Side-chain recognition between a minibinder and a ClbS/DfsB family protein

The target is a ClbS/DfsB family four-helix bundle protein from Chloroflexota, with the sequence: MSKIHTLNEINSSWNNLLNTINSFPSKHEKTPGAVGTWSFLEAVVHIFAWDNELLINLKDYHNKNQMPKWKDYSNDEIIELNQNQVDEYTNYSFEDLYKRLIDNHSNLVKYLEDFPEDLFVSDPFTSIMIKDETYLHYQEHDQNIKNFSITLNQ

The starting design is a 70-residue minibinder, with the sequence: EEETEKLAQDSFKMILFHVRRRIVNLSVEQEKQKVLGKMRALKEDHPDLLAAYDDDALKKAASALVDASQ

Backbone model:
């Protein structure tokens, strides 16, 4: 998949996700169930935390030849990682979390726009990280949050 | 060969991590199906990496990977 096609998928899936996030009813922002047992706010944190993780991991992989340690994590370690990231922001307002969501994504996209084309295509680790942590991730949680919103009001 | 197979196995581990990271309450069978779907997509994007894996081999690999990590 080319760099331009990948960036187009990222932009399209991100815009869909933002529409869903901005339409979500504020009175239910802490109600469990948006993604698994997580609330809407916890899902927002999870999304921006993994945009930041992707940026860090891509820089470490390509600049320092360092692989992500989490590829070898047990299921319990993955659950703990995700929960620790979410727990860090427990007392933040939606306004604060939304700003982080926008800023972290903007930083990631700026980095990807300058990222070498040949690495998008030829390196399976780079391909997996970008694909799974961006547009596939955004598409999945867009669907999770949409489905949850429907169950809350209809 | 040996290097290709190691890269394939590490790529499968990353796929399993990404499946588990995003969805907290998958059944074992749901995990296997999501992992298999991502392995098929990986083969489409990088056919030389997974040249030794026909679809039956991918099904077995997805199942073994999920079962071994329980």
């Amino acid at each position: 998949m080319s760099k331009i096609h990948t960036l187009n998928e990222i932009n399209s899936s991100w815009n869909n996700l933002l529409n869903t996030i901005n339409s979500f009813p504020s009175k239910h922002e802490k109600t469990p169930g948006a993604v698994g047992t997580w609330s809407f706010l916890e899902a927002v944190v999870h999304i921006f935390a993994w945009d930041n993780e992707l940026l860090i991991n891509l820089k470490d992989y390509h600049n320092k030849n360092q692989m992500p340690k989490w590829k070898d994590y047990s299921n319990d370690e993955i659950i703990e990682l995700n929960q620790n990231q979410v727990d860090e922001y427990t007392n933040y307002s939606f306004e604060d979390l939304y700003k982080r969501l926008i800023d972290n994504h903007s930083n990631l996209v700026k980095y990807l726009e300058d990222f070498p084309e040949d690495l998008f295509v030829s390196d399976p680790f780079t391909s997996i990280m970008i694909k799974d942590e961006t547009y596939l991730h955004y598409q999945e949680h867009d669907q999770n949050i949409k489905n949850f919103s429907i169950t809350l009001n209809q | 060969e040996e290097e290709t197979e190691k890269l394939a196995q590490d790529s499968f581990k990353m796929i399993l991590f990404h499946v588990r990271r995003r969805i907290v309450n998958l059944s074992v069978e749901q995990e296997k199906q999501k992992v298999l779907g991502k392995m098929r997509a990986l083969k489409e994007d990088h056919p030389d990496l997974l040249a030794a894996y026909d679809d039956d081999a991918l099904k077995k690999a997805a199942s073994a990977l999920v079962d071994a990590s329980q």

The site combines hydrophobic and charged surfaces. The binder's first helix runs from target Pro124 and Phe125, past Trp70, Trp50 and Ile78, to an acidic group formed by Asp132, Glu133 and Glu140. Its second helix and the following loop lie along the target between Pro124 and Asp132. All structures and effects on binding described here are computed, not measured.

Each candidate carries one or more substitutions in the binder and is compared with the incumbent, the best design so far, from which it is made.

The first candidate changes Lys13 to Gln in the first helix and Ala41 to Gly in the second. Lys13 forms a salt bridge with target Asp72, while Ala41 has no lasting contact with the target. Predicted affinity is essentially unchanged, and the starting design remains the incumbent. Gln13 only grazes target Lys71 and Gly41 makes no contact, which suggests that the lost salt bridge contributes little.

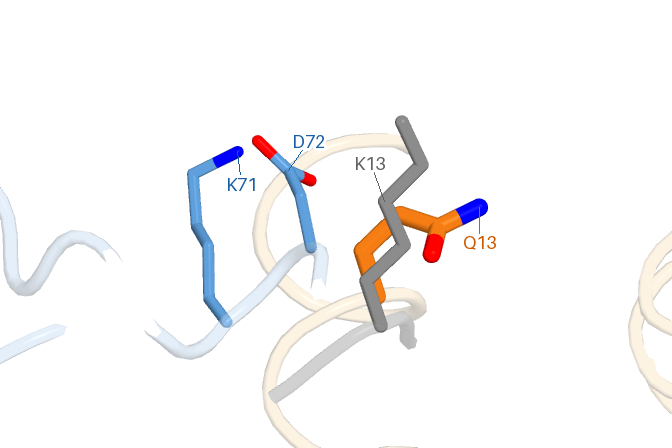
Binder Lys13 to Gln beside target Lys71 and Asp72, with the old side chain in gray, the new one in orange and target residues in blue. Here and below, any dashes link polar atoms that lie close in one sampled model; the text follows the consensus of the predictions, so the two can differ.

In the loop after the second helix, binder His46 rests against target Pro124 and Ser127 and hydrogen-bonds to the serine. Changing His46 to Gln is expected neither to help nor to hurt, so the histidine stays. Glutamine keeps the Pro124 contact and bonds to the backbone of target Val121, while binder Lys38 loses its close packing with target Asp132. One hydrogen bond may be compensating for the other.

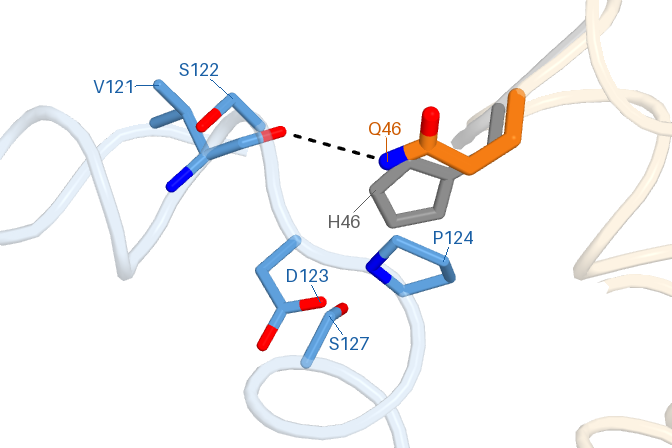
Binder His46 to Gln, with target Val121, Pro124 and Ser127.

Lys13 to Arg places a different positive group at the position that pairs with target Asp72. Predicted affinity holds about level, and the incumbent stands. The arginine finds no regular partner, although binder Ile15 gains a contact with target Ile128. Again the salt bridge appears dispensable.

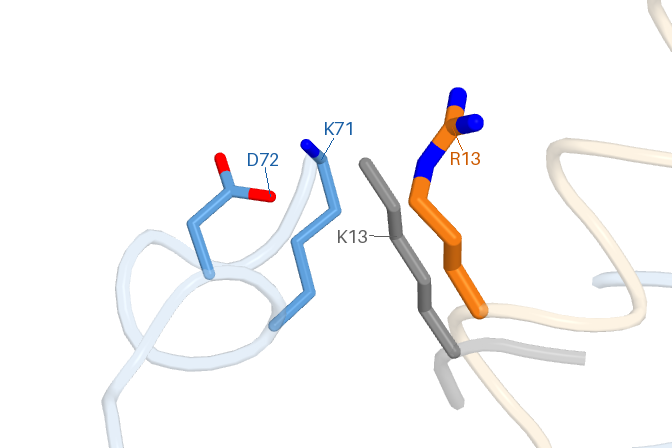
Binder Lys13 to Arg, near target Lys71 and Asp72.

Ala41 to Leu enlarges a second-helix residue that makes no sustained contact with the target. There is no appreciable change in predicted affinity, and alanine is retained. Leucine does not engage the target either, so its added hydrophobic surface probably goes unused.

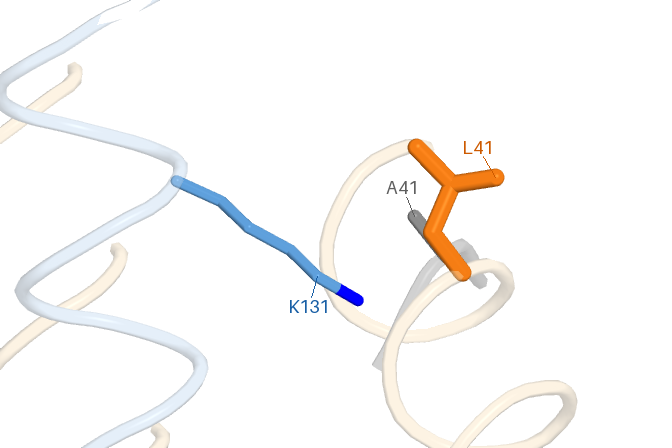
Binder Ala41 to Leu, with target Lys131.

Another candidate changes binder His46 to Leu, replacing the ring that meets target Pro124 and bonds to Ser127. Predicted affinity falls sharply, and the substitution is rejected. This variant cannot be placed reliably on the target, so its contacts offer no explanation. Since glutamine is tolerated, one possibility is that a branched aliphatic group fits poorly here and has no hydrogen bond to offer in compensation.

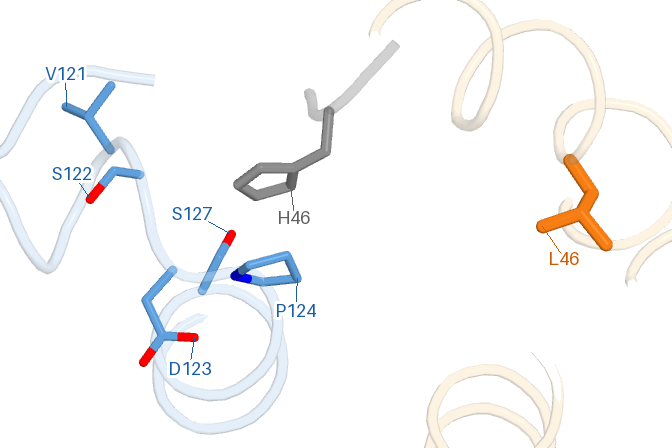
Binder His46 to Leu, laid onto the earlier design's pose, with target Val121 through Pro124 and Ser127.

Near the start of the first helix, Leu7 touches target Pro124 and Phe125. Leu7 to Ile is predicted to stabilize the complex, and this candidate becomes the incumbent. Isoleucine contacts only Phe125, so the gain does not come from reaching more residues. Branching closer to the backbone may give a better fit against the aromatic ring.

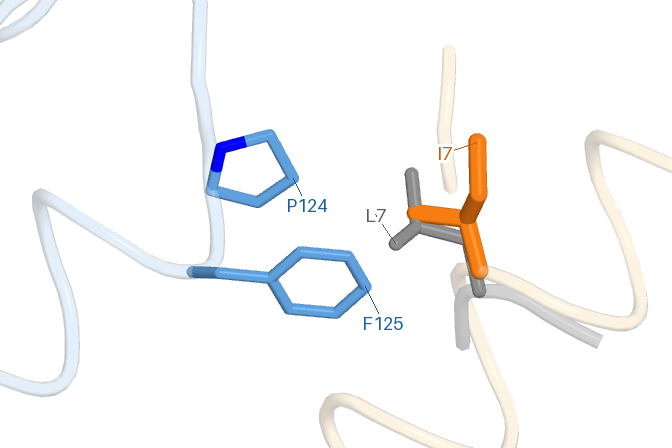
Binder Leu7 to Ile, beside target Pro124 and Phe125.

The next candidate combines Ile7 to Leu with Asp10 to Tyr, one helical turn away. Both existing residues touch target Phe125, and in the incumbent Asp10 also forms a salt bridge with target Lys71. Predicted affinity decreases, so Ile7 and Asp10 remain. Leu7 now meets target Pro124, and Tyr10 lies against Phe125 without the salt bridge. Undoing the preceding substitution could account for the loss, leaving the tyrosine's own effect uncertain.

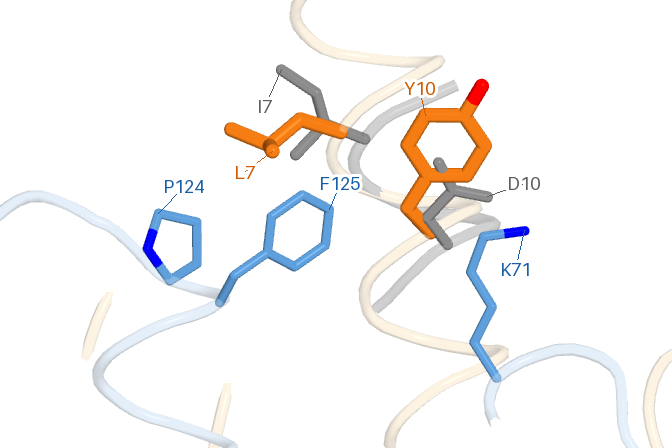
Binder Ile7 to Leu and Asp10 to Tyr, with target Lys71, Pro124 and Phe125.

Arg21 to Met alters the far end of the first helix. In the incumbent, the arginine lies against target Trp50 and hydrogen-bonds to target His137 and the backbone of Asp132, while its own backbone bonds to target Asn82. Predicted affinity rises substantially, and Met21 is carried forward. Methionine preserves the Trp50 and Asn82 interactions and gives up the others, while binder Ile23 gains a contact with target His46. A flexible nonpolar chain probably suits the tryptophan better, since partly burying a charge can cost more than its hydrogen bonds repay.

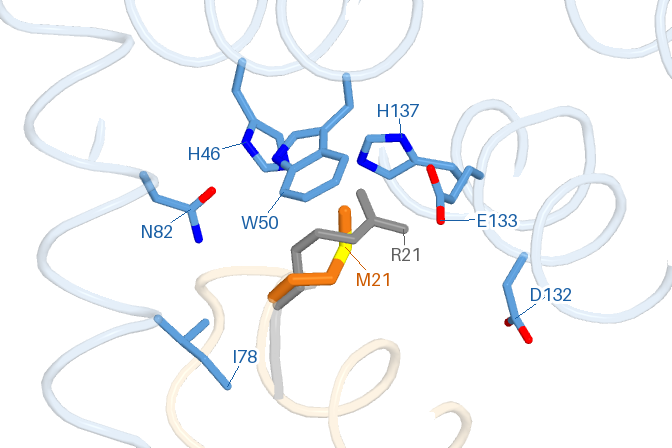
Binder Arg21 to Met, among target His46, Trp50, Asn82, Asp132 and His137.

His18, also in the first helix, sits against target Trp70, Asp132 and Glu133 and hydrogen-bonds to Glu133. His18 to Leu is expected to hurt considerably and is not adopted. Leucine touches the same residues but cannot make the bond. The likely penalty comes from shielding a carboxylate from water without supplying a polar partner.

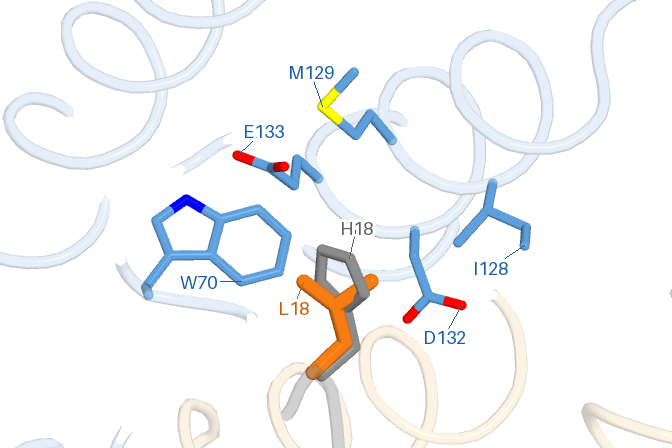
Binder His18 to Leu, with target Trp70, Asp132 and Glu133.

Met21 to Ser is paired with Asp45 to Asn. Met21 contacts target Trp50 and Asn82, and Asp45, in the second helix, forms a salt bridge with target Lys131. The pair is predicted to destabilize the complex, leaving the incumbent in place. Serine keeps the backbone bond to Asn82 but loses Trp50, and asparagine merely brushes target Met1 and Lys131. The lost packing, the lost charge pair or both could be responsible.

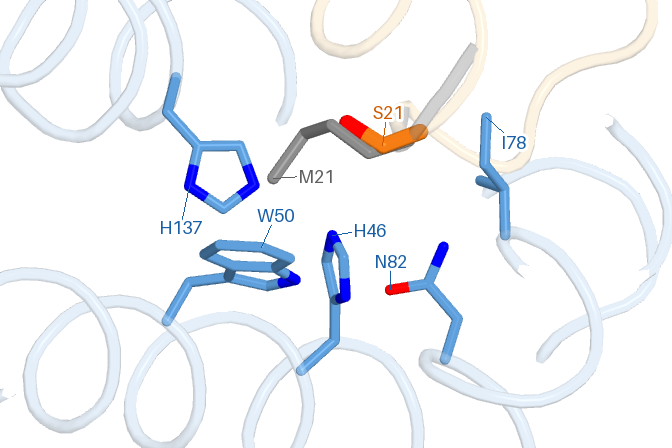
Binder Met21 to Ser, with target Trp50, Ile78 and Asn82.

Ser69 to Ala affects a third-helix residue with no persistent target contact. Predicted affinity stays much the same, and the substitution is not kept. Alanine is likewise away from the interface, and a contact that appears between binder Arg20 and target Asn75 brings no evident benefit.

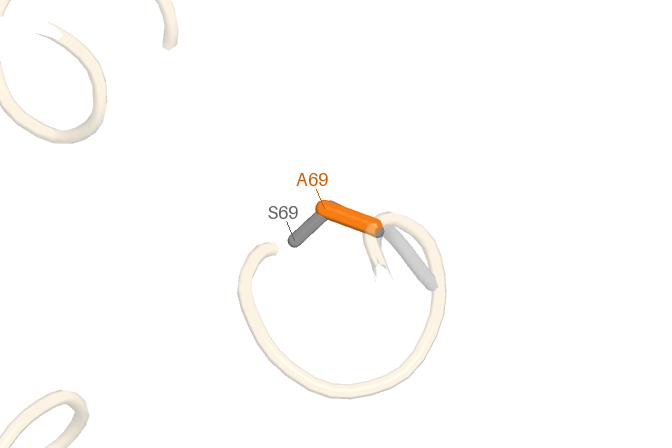
Binder Ser69 to Ala, with no target residue near enough to be drawn.

Phe17 projects from the first helix toward target Trp50, Trp70 and Ile78, touching each. With Phe17 to Trp, predicted affinity decreases greatly, and phenylalanine is retained. The indole keeps Trp70 and Ile78 but meets target Lys71 in place of Trp50. Binder Asp10 loses its packing and salt bridge with Lys71, and binder Met14 loses Trp70. The larger ring apparently cannot sit in the same space and disturbs its neighbors.

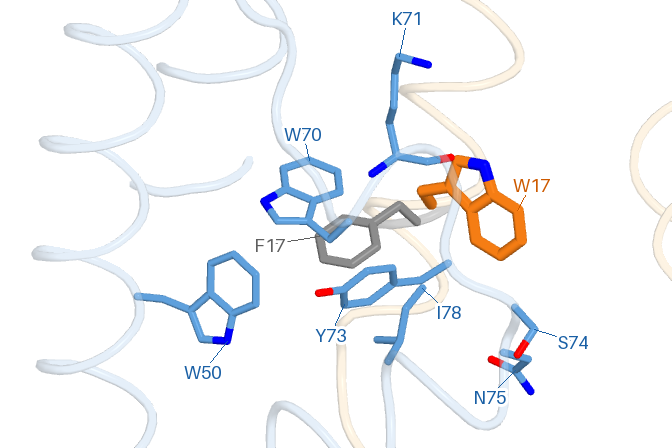
Binder Phe17 to Trp, among target Trp50, Trp70, Lys71 and Ile78.

Lys13 to Gly removes a side chain that pairs with target Asp72 but also lies near the positive charge of target Lys71. The predicted effect is neutral, and the incumbent is unchanged. Glycine makes no regular contact, and binder Met14 loses touch with Lys71. Attraction and repulsion may roughly cancel for the lysine, consistent with the tolerance of glutamine and arginine, neither of which keeps the salt bridge.

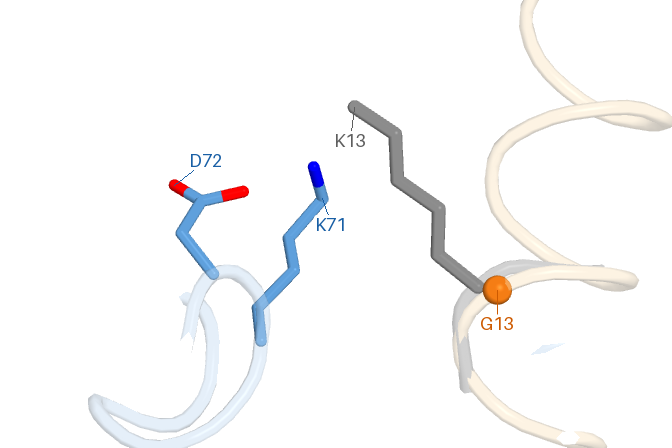
Binder Lys13 to Gly, beside target Lys71 and Asp72.

Phe17 to Met puts a flexible chain where the ring meets target Trp50, Trp70 and Ile78. It is predicted to destabilize the complex severely and is set aside. Methionine reaches target Trp70, Lys71, Tyr73 and Ile78 but misses Trp50. Among other shifts, binder Arg20 loses target Ile78 and binder Arg22 loses target His141. Both replacements for Phe17 forfeit Trp50, suggesting that the phenyl ring matters because it spans the two tryptophans.

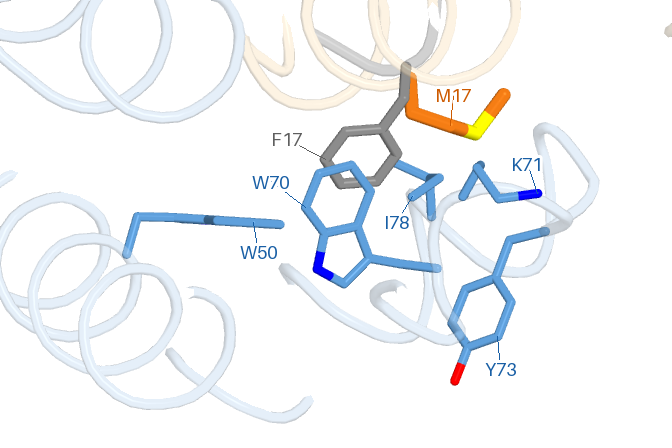
Binder Phe17 to Met, with target Trp50, Trp70, Lys71, Tyr73 and Ile78.

His18 to Met replaces the ring that touches target Trp70 and Asp132 and bonds to Glu133. Predicted affinity falls, though less than with leucine, and His18 stays. Methionine keeps those neighbors and adds target Ile128 and Met129, but lacks the hydrogen bond. The extra nonpolar contact seems to repay only part of that loss.

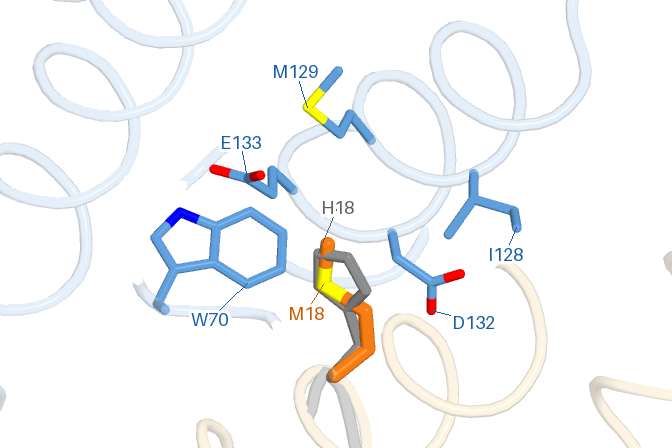
Binder His18 to Met, with target Trp70, Ile128, Met129, Asp132 and Glu133.

Two binder loop residues change together in the next candidate, Ile23 to Gly and His46 to Phe. The isoleucine touches target Val35, Trp38 and His46, while the binder's histidine contacts target Pro124 and bonds to Ser127. Predicted affinity increases, and both substitutions enter the incumbent. Gly23 makes only glancing contacts, whereas Phe46 covers target Val121, Ser122, Asp123, Pro124 and Ser127. Binder Arg20 also picks up target Asn75. Broad contact by a flat ring plausibly outweighs the lost hydrogen bond, but glycine may also relax its loop, and neither substitution is tested alone.

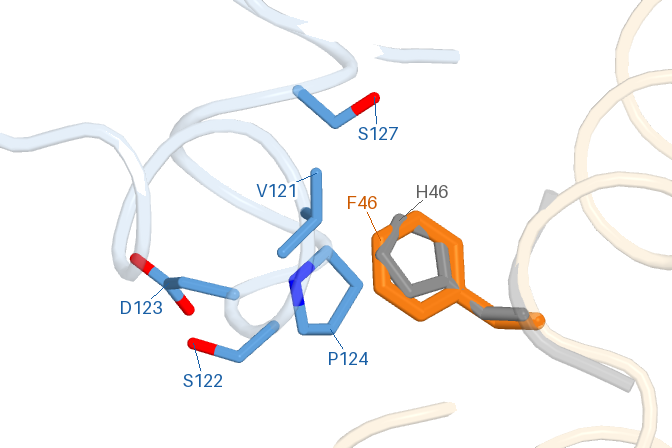
Binder His46 to Phe, beside target Val121 through Pro124 and Ser127.

Arg20, in the first helix, lies along target Asn75 and Ile78. Arg20 to Tyr leaves predicted affinity about where it was, so arginine is kept. Tyrosine touches the same pair, while binder Met21 gains target His137 and binder Lys13 and Met14 lose their contacts with target Lys71. The position appears not to require a charge.

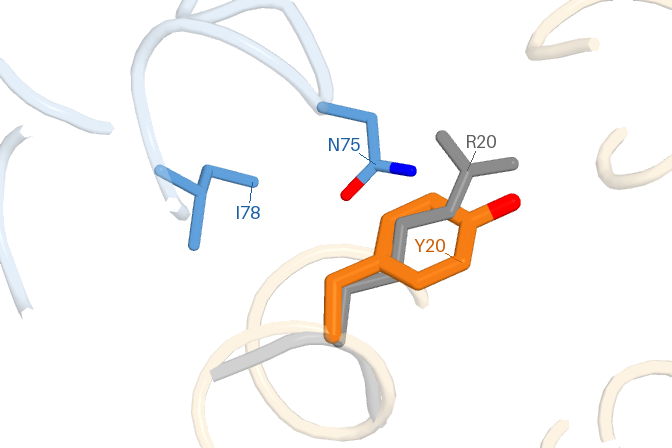
Binder Arg20 to Tyr, with target Asn75 and Ile78.

Lys38 to Tyr is combined with Phe46 to Val. Lys38, in the second helix, forms a salt bridge with target Asp132, and Phe46 covers target Val121 through Pro124 and Ser127. Together they are expected to hurt a great deal, and neither is adopted. Tyr38 touches target Asp132 and Leu136 without pairing charges, and Val46 reaches only Pro124. Binder Arg22 also loses its salt bridge to Asp132. New nonpolar contacts by binder Met14 and Ile15 apparently cannot offset these losses, though the two substitutions' effects cannot be separated.

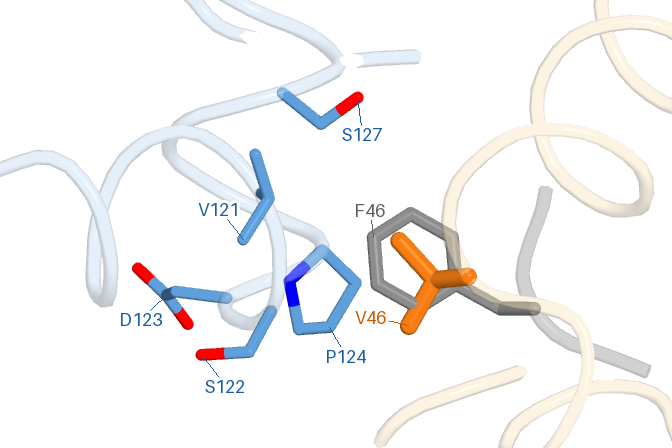
Binder Phe46 to Val, with target Val121 through Pro124 and Ser127.

The best design overall carries Leu7 to Ile, Arg21 to Met, Ile23 to Gly and His46 to Phe. Its interface is modelled with confidence, and its predicted affinity is far above that of the starting design. Its sequence is: EEETEKIAQDSFKMILFHVRMRGVNLSVEQEKQKVLGKMRALKEDFPDLLAAYDDDALKKAASALVDASQ

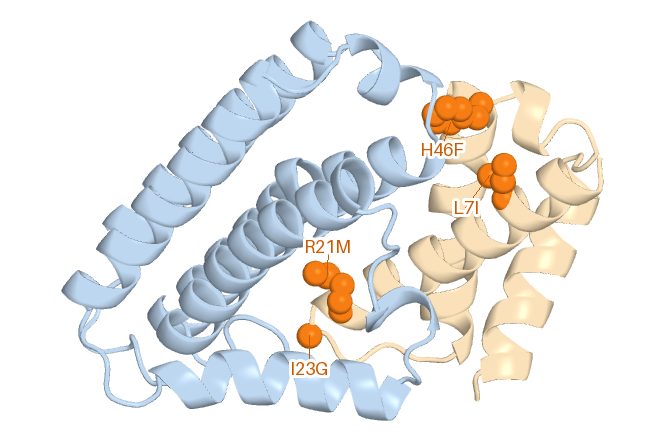
The final complex, with the target in pale blue, the binder in pale orange and side chains that differ from the start as orange spheres.

Against this target, the predictions favor an interface centered on the binder's first helix: Phe17 spanning target Trp50 and Trp70, His18 hydrogen-bonding to target Glu133, and an uncharged Met21 against Trp50. Isoleucine is preferred to leucine at binder position 7, beside target Phe125. In the binder's loops, Phe46 together with Gly23 is favored, with histidine or glutamine also workable at position 46. The salt bridges from binder Asp10, Lys38 and Asp45 to target Lys71, Asp132 and Lys131, respectively, are reasonable to preserve, although each of these binder residues is substituted only alongside another.

The predictions disfavor a larger ring or a flexible chain at binder position 17, nonpolar replacements at 18, and leucine, and possibly valine, at 46. Positions 13, 20, 41 and 69 accept the substitutions tried but show no predicted gain from them.